Nanobody mutations at the surface of an archaeal aspartic protease

How does a binder grip a surface where charged side chains, greasy patches and bare loop backbone lie side by side? It has to cover the nonpolar parts while giving buried polar groups new partners in place of water. That is the problem at this site on the clan AA aspartic protease from a Candidatus Bathyarchaeota archaeon.

The target sequence: MVVRVKILVETDKGKNIESSAILNSGYESDVCEIALPRKVAKKIGILLKKGVMENYGTAGPSIRVKRIPNAVRVYLVTEDRKVGPVTADAIILGSDEILLNDKLIDEFGVVLEKVGEGLWRFKDDPVSTIRKSVKAQKW

The starting nanobody: EVQLVESGGGLVQPGGSLRLSCVGSGRTFRDYNVGWYRQAPGQEPEFLARITFYGKTDYADSVKGRFTISRDLAKSTVYLQMDYLKPEDTAVYYCNAATFRGTTEAWGQGTQVTVSS

The two are predicted to dock like this:
Amino acid sequence: MVVRVKILVETDKGKNIESSAILNSGYESDVCEIALPRKVAKKIGILLKKGVMENYGTAGPSIRVKRIPNAVRVYLVTEDRKVGPVTADAIILGSDEILLNDKLIDEFGVVLEKVGEGLWRFKDDPVSTIRKSVKAQKW
Amino acid sequence: EVQLVESGGGLVQPGGSLRLSCVGSGRTFRDYNVGWYRQAPGQEPEFLARITFYGKTDYADSVKGRFTISRDLAKSTVYLQMDYLKPEDTAVYYCNAATFRGTTEAWGQGTQVTVSS
């Protein structure tokens, strides 16, 4: 099990989408970054031709990834809060779920408690408050 | 930190099959891209296959169609299924795990695969 939260992703052109997203602390970058399935990018109108190709070092040969700077505004949405917006770069991966990187997790003030049990909290939650993952939404 | 242990190597006849395993750390292992390399004596390491943390697979041309990478996240294990083995596949096989941007990386100790009559 992993930590999933509900998010709202919007573009400057007024298109948006609500979805679950995986909070992946091993998804590292120097900026706030969101990994989008191709279907999501199409649905909210992200212009891939405005992106830059980057080589990401990893296991095996470097991966070439299209990154679109400042592509979206992201909100983390719970029953009691709407946190954000946070402006983020978008990258297009072959994933079927939306993923948030380490910097975006930090910017939302999220603390991952028991990732294997899907448990998390906001940094400013009372210590006794534990939040649970939402159901996965795949694309 | 992730630690990796390969197993499943051995001696096999040409045309045979082997399945290698790479076992790693639990939940942390799920965040890694995992690749397989091989190295024969006196040769440069050769990339074979990778599975990303989001499930995408990539193969070197030399093994495409014969080797298949897969994973079982519940067991923190990545597999390399090797079919139609040839003497040229004889090497030490290594798994490698790295985070998406490569800021954390680990290698296994290697497992010997020998393909001969």

All structures and binding effects here are computed, not measured, and may be mistaken. Residues are numbered sequentially along each chain, without an antibody numbering scheme. Each mutant is compared with its parent, the best design so far. The first parent is the starting nanobody, which the model cannot place on the target with confidence.

1. What does Asn96→Tyr do at the base of the binder's CDR3 loop? The mutant is predicted to bind about as well as the parent, and Asn96 stays. A small amide becomes a large aromatic ring, but neither design has a reliable pose, so there are no contacts to compare.

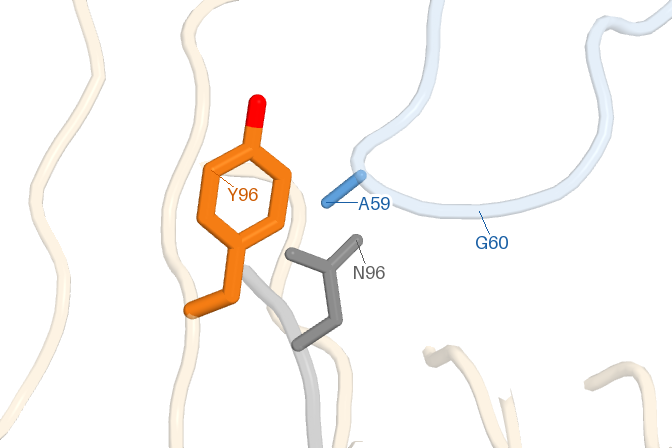
Asn96→Tyr near target Ala59 and Gly60, with the old side chain gray, the new one orange and target residues blue. Dashes in these pictures mark polar contacts in a single prediction; the discussion ignores those that don't recur across predictions.

2. How does Ala98→Val, further along CDR3, fare? It is less likely to bind, by the model. Valine adds bulk and branching beside the backbone, which might constrain the loop, but with both poses uncertain this is only a guess.

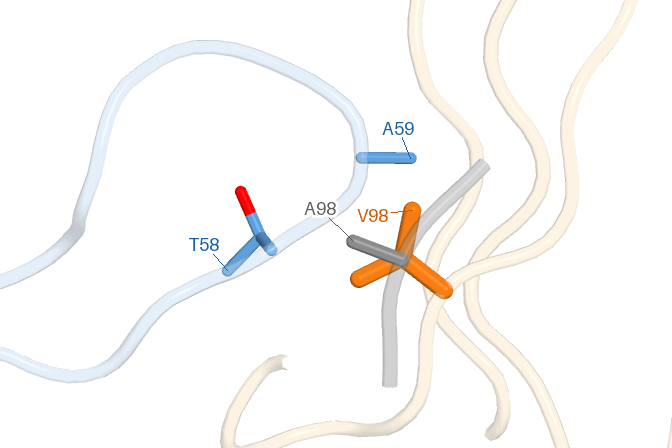
Ala98→Val with target Thr58 and Ala59.

3. What follows from Phe100→His in the same loop? This mutant is predicted to bind worse. Histidine keeps a flat ring while making it smaller and more polar. The position may prefer a nonpolar group, though neither design offers dependable contacts to support that inference.

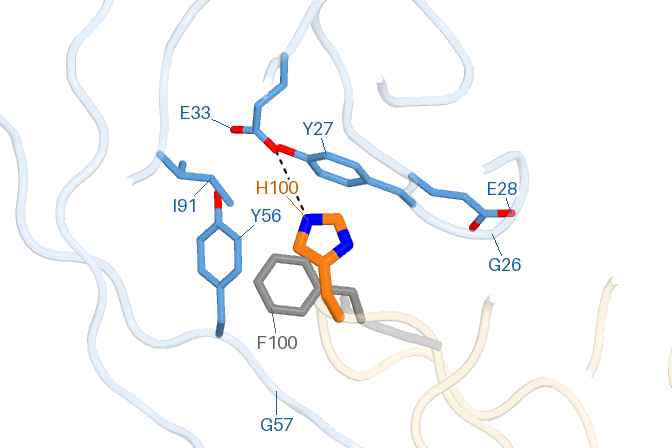
Phe100→His among target residues including Tyr27, Glu28 and Tyr56.

4. What happens with Tyr54→Arg in CDR2? By the model, binding becomes less likely, so the starting design remains the parent. An aromatic ring gives way to a flexible, positively charged chain. Both placements are again too uncertain to explain the result.

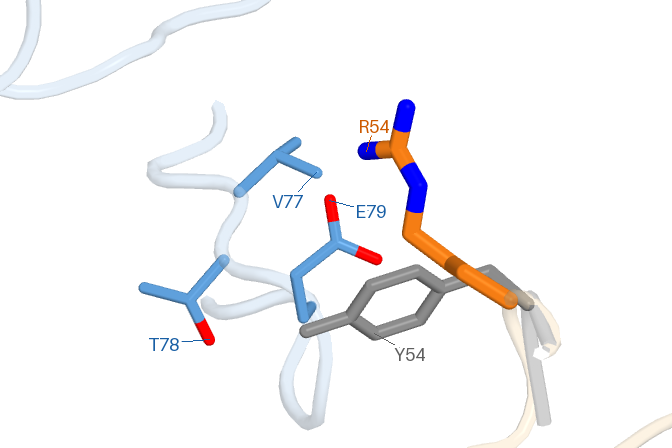
Tyr54→Arg, with the old binder laid onto the new pose near target Val77, Thr78 and Glu79.

5. What does Phe100→Leu do in CDR3? The mutant is predicted to bind far better and becomes the parent. Where phenylalanine gives no settled pose, Leu100 rests against target Tyr27 and Tyr56. Leucine is still hydrophobic, but smaller and without a rigid ring. Since histidine fares worse than phenylalanine, the likely lesson is that a compact aliphatic shape fits these tyrosines better than either ring does.

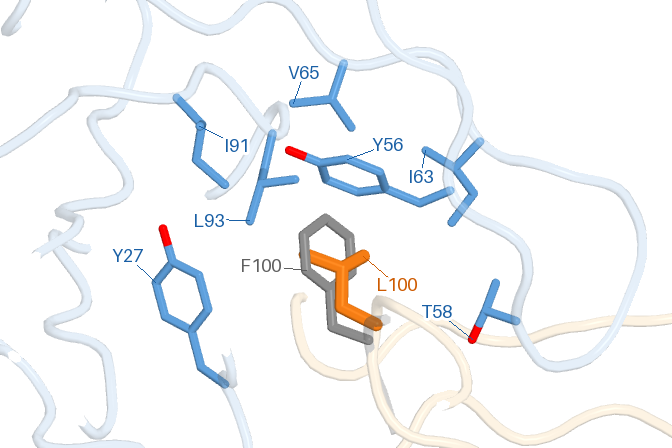
Phe100→Leu among target residues including Tyr27, Tyr56 and Val65.

6. With Leu100 in place, how does Gly35→Asp at the end of CDR1 fare? It is far less likely to bind, by the model. Gly35 only grazes target Ala59, and with aspartate the pose becomes uncertain. In this parent's arrangement, there may be too little room or water for a carboxylate beside the target's nonpolar methyl group.

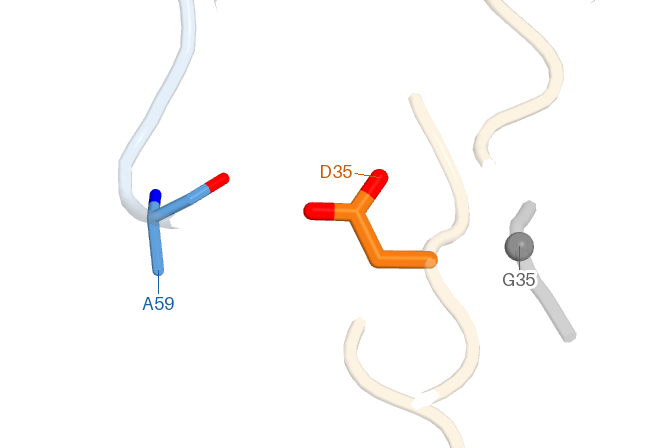
Gly35→Asp with target Ala59.

7. What comes of Arg50→Lys + Thr103→Ile + Thr104→Ile, spanning CDR2 and CDR3? The combination is predicted to bind far worse. In the parent, Arg50 hydrogen-bonds to the backbone of target Ala59 and Pro61 and lies against target Ile63. Thr103 hydrogen-bonds to target Glu28, which Thr104 just brushes. The mutant has no dependable pose. Lysine keeps the charge but lacks arginine's broad array of donors, and isoleucine has no hydroxyl. Either loss could matter, and their effects cannot be separated here.

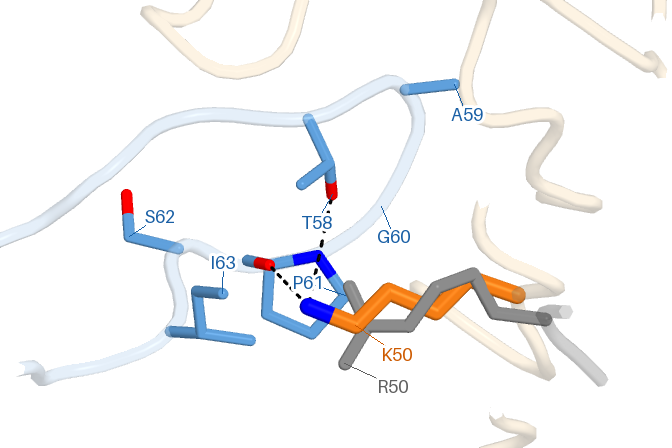
Arg50→Lys beside the target stretch from Thr58 to Ile63.

8. What about Arg30→Trp + Asn96→Trp + Thr103→Arg, in CDR1 and CDR3? By the model, this mutant is far less likely to bind. Arg30 lies against target Val2, whereas Trp30 merely skims target Asn24. Trp96 makes less contact with target Ala59 than the smaller asparagine does. Arg103 turns the hydrogen bond with target Glu28 into a salt bridge. Meanwhile target Thr58 gains a hydrogen bond from binder Arg50 but loses those from binder Asn33 and the Thr99 backbone. The new salt bridge apparently cannot offset the other changes, though no single mutation can be blamed.

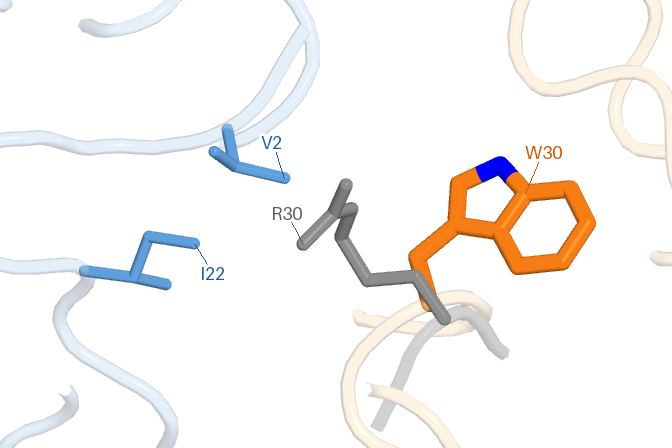
Arg30→Trp with target Val2 and Ile22.

9. How does Thr103→Ser fare as a single CDR3 mutation? It is predicted to bind far worse. Thr103 hydrogen-bonds to target Glu28, and although serine keeps the hydroxyl, the model can no longer place the binder reliably. That bond alone does not explain the drop. Threonine's branched shape may help to orient the hydroxyl or hold the loop in position.

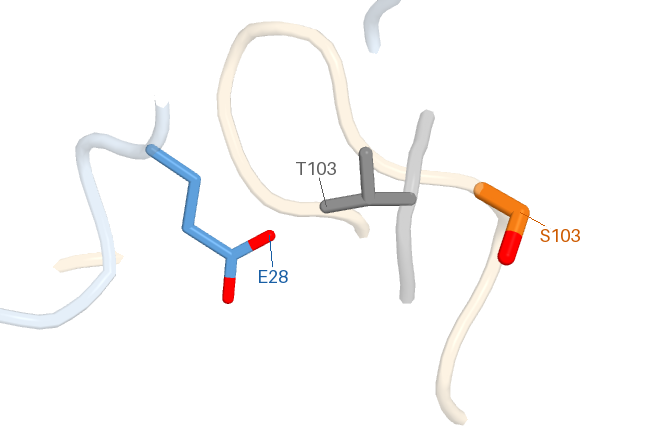
Thr103→Ser with target Glu28.

10. What results from Val34→Ile + Tyr54→Phe + Leu100→Gly, one in each CDR? Binding is far less likely, by the model. In the parent, Val34 brushes target Ala59, Tyr54 lies across target Leu93, Gly94 and Ser95, and Leu100 meets target Tyr27 and Tyr56. The mutant has no settled pose. Glycine removes leucine's packing surface and loosens the loop, making it a plausible culprit, but the missing hydroxyl at 54 and the extra bulk at 34 may contribute.

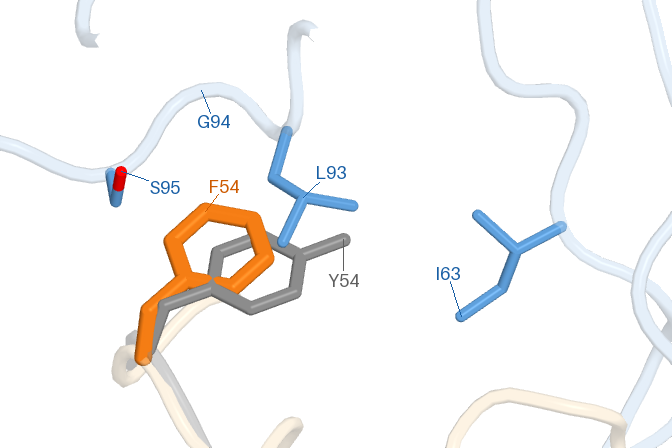
Tyr54→Phe, with the mutant laid onto the parent's pose near target Ile63, Leu93, Gly94 and Ser95.

11. What does Tyr54→Gln do by itself in CDR2? The mutant is predicted to bind far worse. The ring that covers target Leu93, Gly94 and Ser95 is gone, and so is confidence in the pose. A flat ring suits the exposed backbone around a glycine, and a flexible polar chain is probably a poor substitute. The earlier arginine result fits this reading.

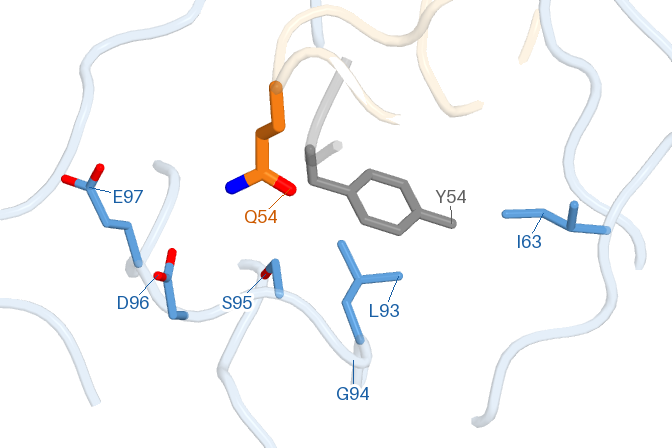
Tyr54→Gln with target Ile63 and the stretch from Leu93 to Glu97.

12. How does Ala98→His fare in CDR3? It is more likely to bind, by the model, and His98 joins Leu100 in the parent. Like alanine, histidine sits against target Thr58 and Ala59, so the differences lie elsewhere. The Leu100 backbone gains hydrogen bonds to the backbone of target Gly26 and Glu28. Binder Asp31 gains one to the backbone of target Ser25, while giving up its packing against target Gly26. Binder Gly102 loses its backbone bond to target Gly57, and Thr103 its bond to target Glu28. Histidine, which unlike valine does not branch beside the backbone, may settle CDR3 where its main chain pairs better with the target.

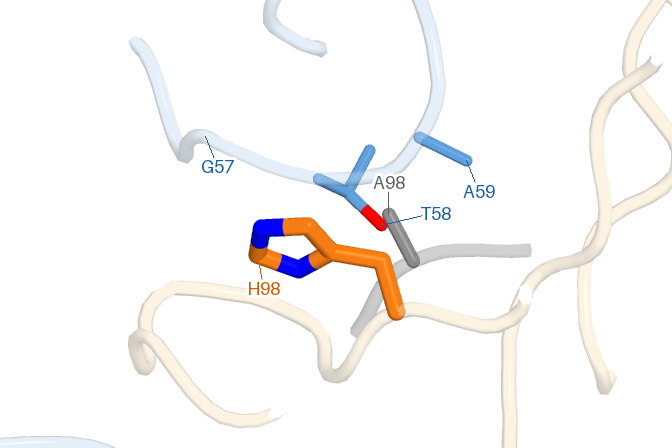
Ala98→His with target Gly57, Thr58 and Ala59.

13. What follows from Arg30→Ala + Asp31→Ser + Gly102→Val, in CDR1 and CDR3? This mutant is predicted to bind worse. Position 30 trades packing against target Val2 for a backbone hydrogen bond to target Asn24. Asp31's bonds to target Ser25 give way to Ser31's bonds to target Asn24 and the Gly26 backbone. Val102, like the glycine before it, makes only glancing contacts. The pose shifts, bringing binder Tyr37 against target Ala59 and Gly60 and letting binder Arg101 bond to the backbone of target Glu28. However, binder Asn33 loses its bond to target Thr58, while target Ala59 loses a backbone bond from Arg50 and packing from His98. These mixed exchanges do not single out a cause.

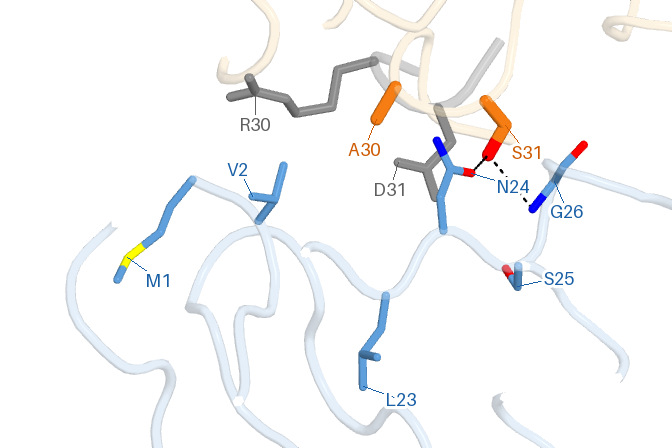
Arg30→Ala + Asp31→Ser with target residues including Val2, Asn24, Ser25 and Gly26.

14. And what of Asp31→Ser + Gly35→Asp + Gly102→Val, on the same parent? The mutant is predicted to bind better, and all three mutations are carried forward. Position 31 gives up its bonds to target Ser25, instead hydrogen-bonding to target Asn24 and resting against Gly26. Val102 brushes target Tyr56, Gly57, Thr58 and Ile63, while Asp35 has no lasting target contact. The pose shifts here too. Binder Tyr37 meets target Ala59 and Gly60, and Arg50 replaces Asn33 in bonding to target Thr58, releasing target Ala59 and Ile63. This design differs from the previous mutant only in keeping Arg30 and adding Asp35, so either or both may explain the reversal. Aspartate at 35 is very unfavorable as a lone mutation in an earlier parent, which suggests that its effect depends on its neighbors and the pose.

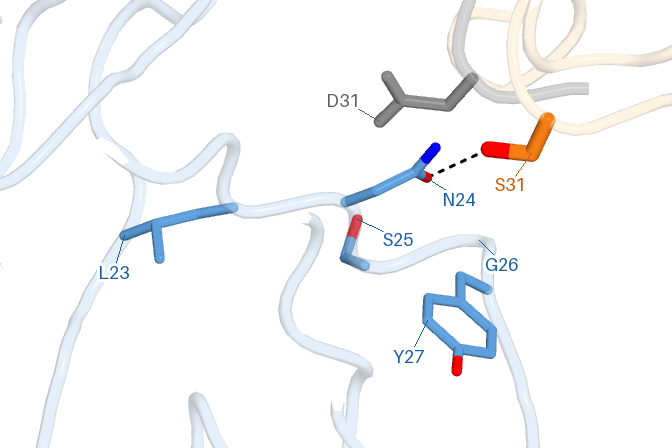
Asp31→Ser beside the target stretch from Leu23 to Tyr27.

15. What does Arg30→Tyr do in CDR1? By the model, the mutant is about as likely to bind as the parent, which keeps Arg30. In place of arginine's contact with target Val2, tyrosine lies against target Asn24 and Val115 and hydrogen-bonds to Ser25. Binder Ser31 also gains a bond to the backbone of target Gly26. The new contacts seem only to make up for what is given up.

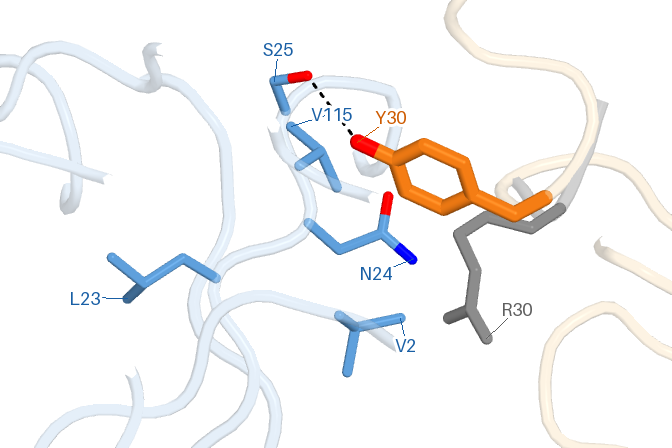
Arg30→Tyr with target residues including Val2, Asn24, Ser25 and Val115.

16. How does the neighboring Ser31→Phe fare? It is predicted to bind worse. Phenylalanine leans on target Ile22 and Asn24, and binder Arg50 regains contact with target Ile63, but serine's hydrogen bond to target Asn24 and its fit against Gly26 are lost. This polar loop probably suits a small hydrogen-bonding partner better than a bulky ring.

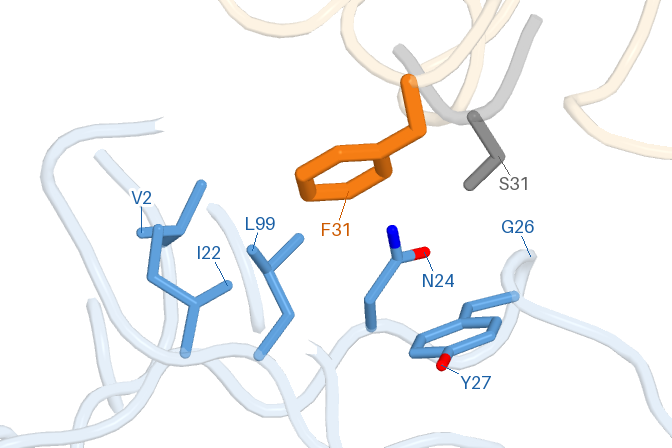
Ser31→Phe with target residues including Ile22, Asn24 and Gly26.

The best design overall is mutant 14, carrying Asp31→Ser + Gly35→Asp + Ala98→His + Phe100→Leu + Gly102→Val. It is predicted to bind far better than the starting nanobody, and its interface is modelled with confidence.

Its sequence: EVQLVESGGGLVQPGGSLRLSCVGSGRTFRSYNVDWYRQAPGQEPEFLARITFYGKTDYADSVKGRFTISRDLAKSTVYLQMDYLKPEDTAVYYCNAHTLRVTTEAWGQGTQVTVSS

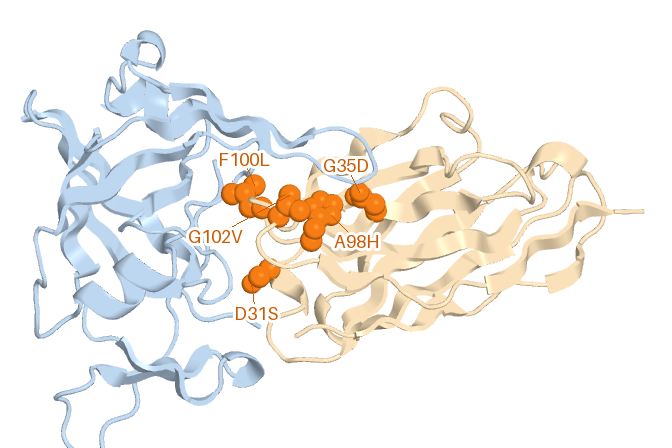
The whole final complex, with the target pale blue, the binder pale orange and side chains that differ from the start as orange spheres.

What, then, does this target want from a binder? The predictions favor surrounding the target loop from Thr58 to Pro61 with rings and hydrogen-bond donors: the binder's framework Tyr37, Phe47 and Trp107, together with His98 and Arg50. They favor an aliphatic leucine at binder position 100, which ends up against target Val65, and aromatic residues in CDR2, with Phe53 on target Leu93 and Leu99 and Tyr54 across target Leu93 to Ser95. Binder Arg101 supplies a positive charge for target Glu33 and Glu54, despite the nearby target Arg67. A small polar residue at binder position 31 suits target Asn24, while position 30 accepts arginine or tyrosine.

The predictions disfavor phenylalanine or histidine at binder position 100, valine at 98, flexible polar chains at 54, a bulky ring at 31 and serine in place of Thr103. They support aspartate at 35 only in the company of the other final mutations, so each change is best judged in the parent that will carry it.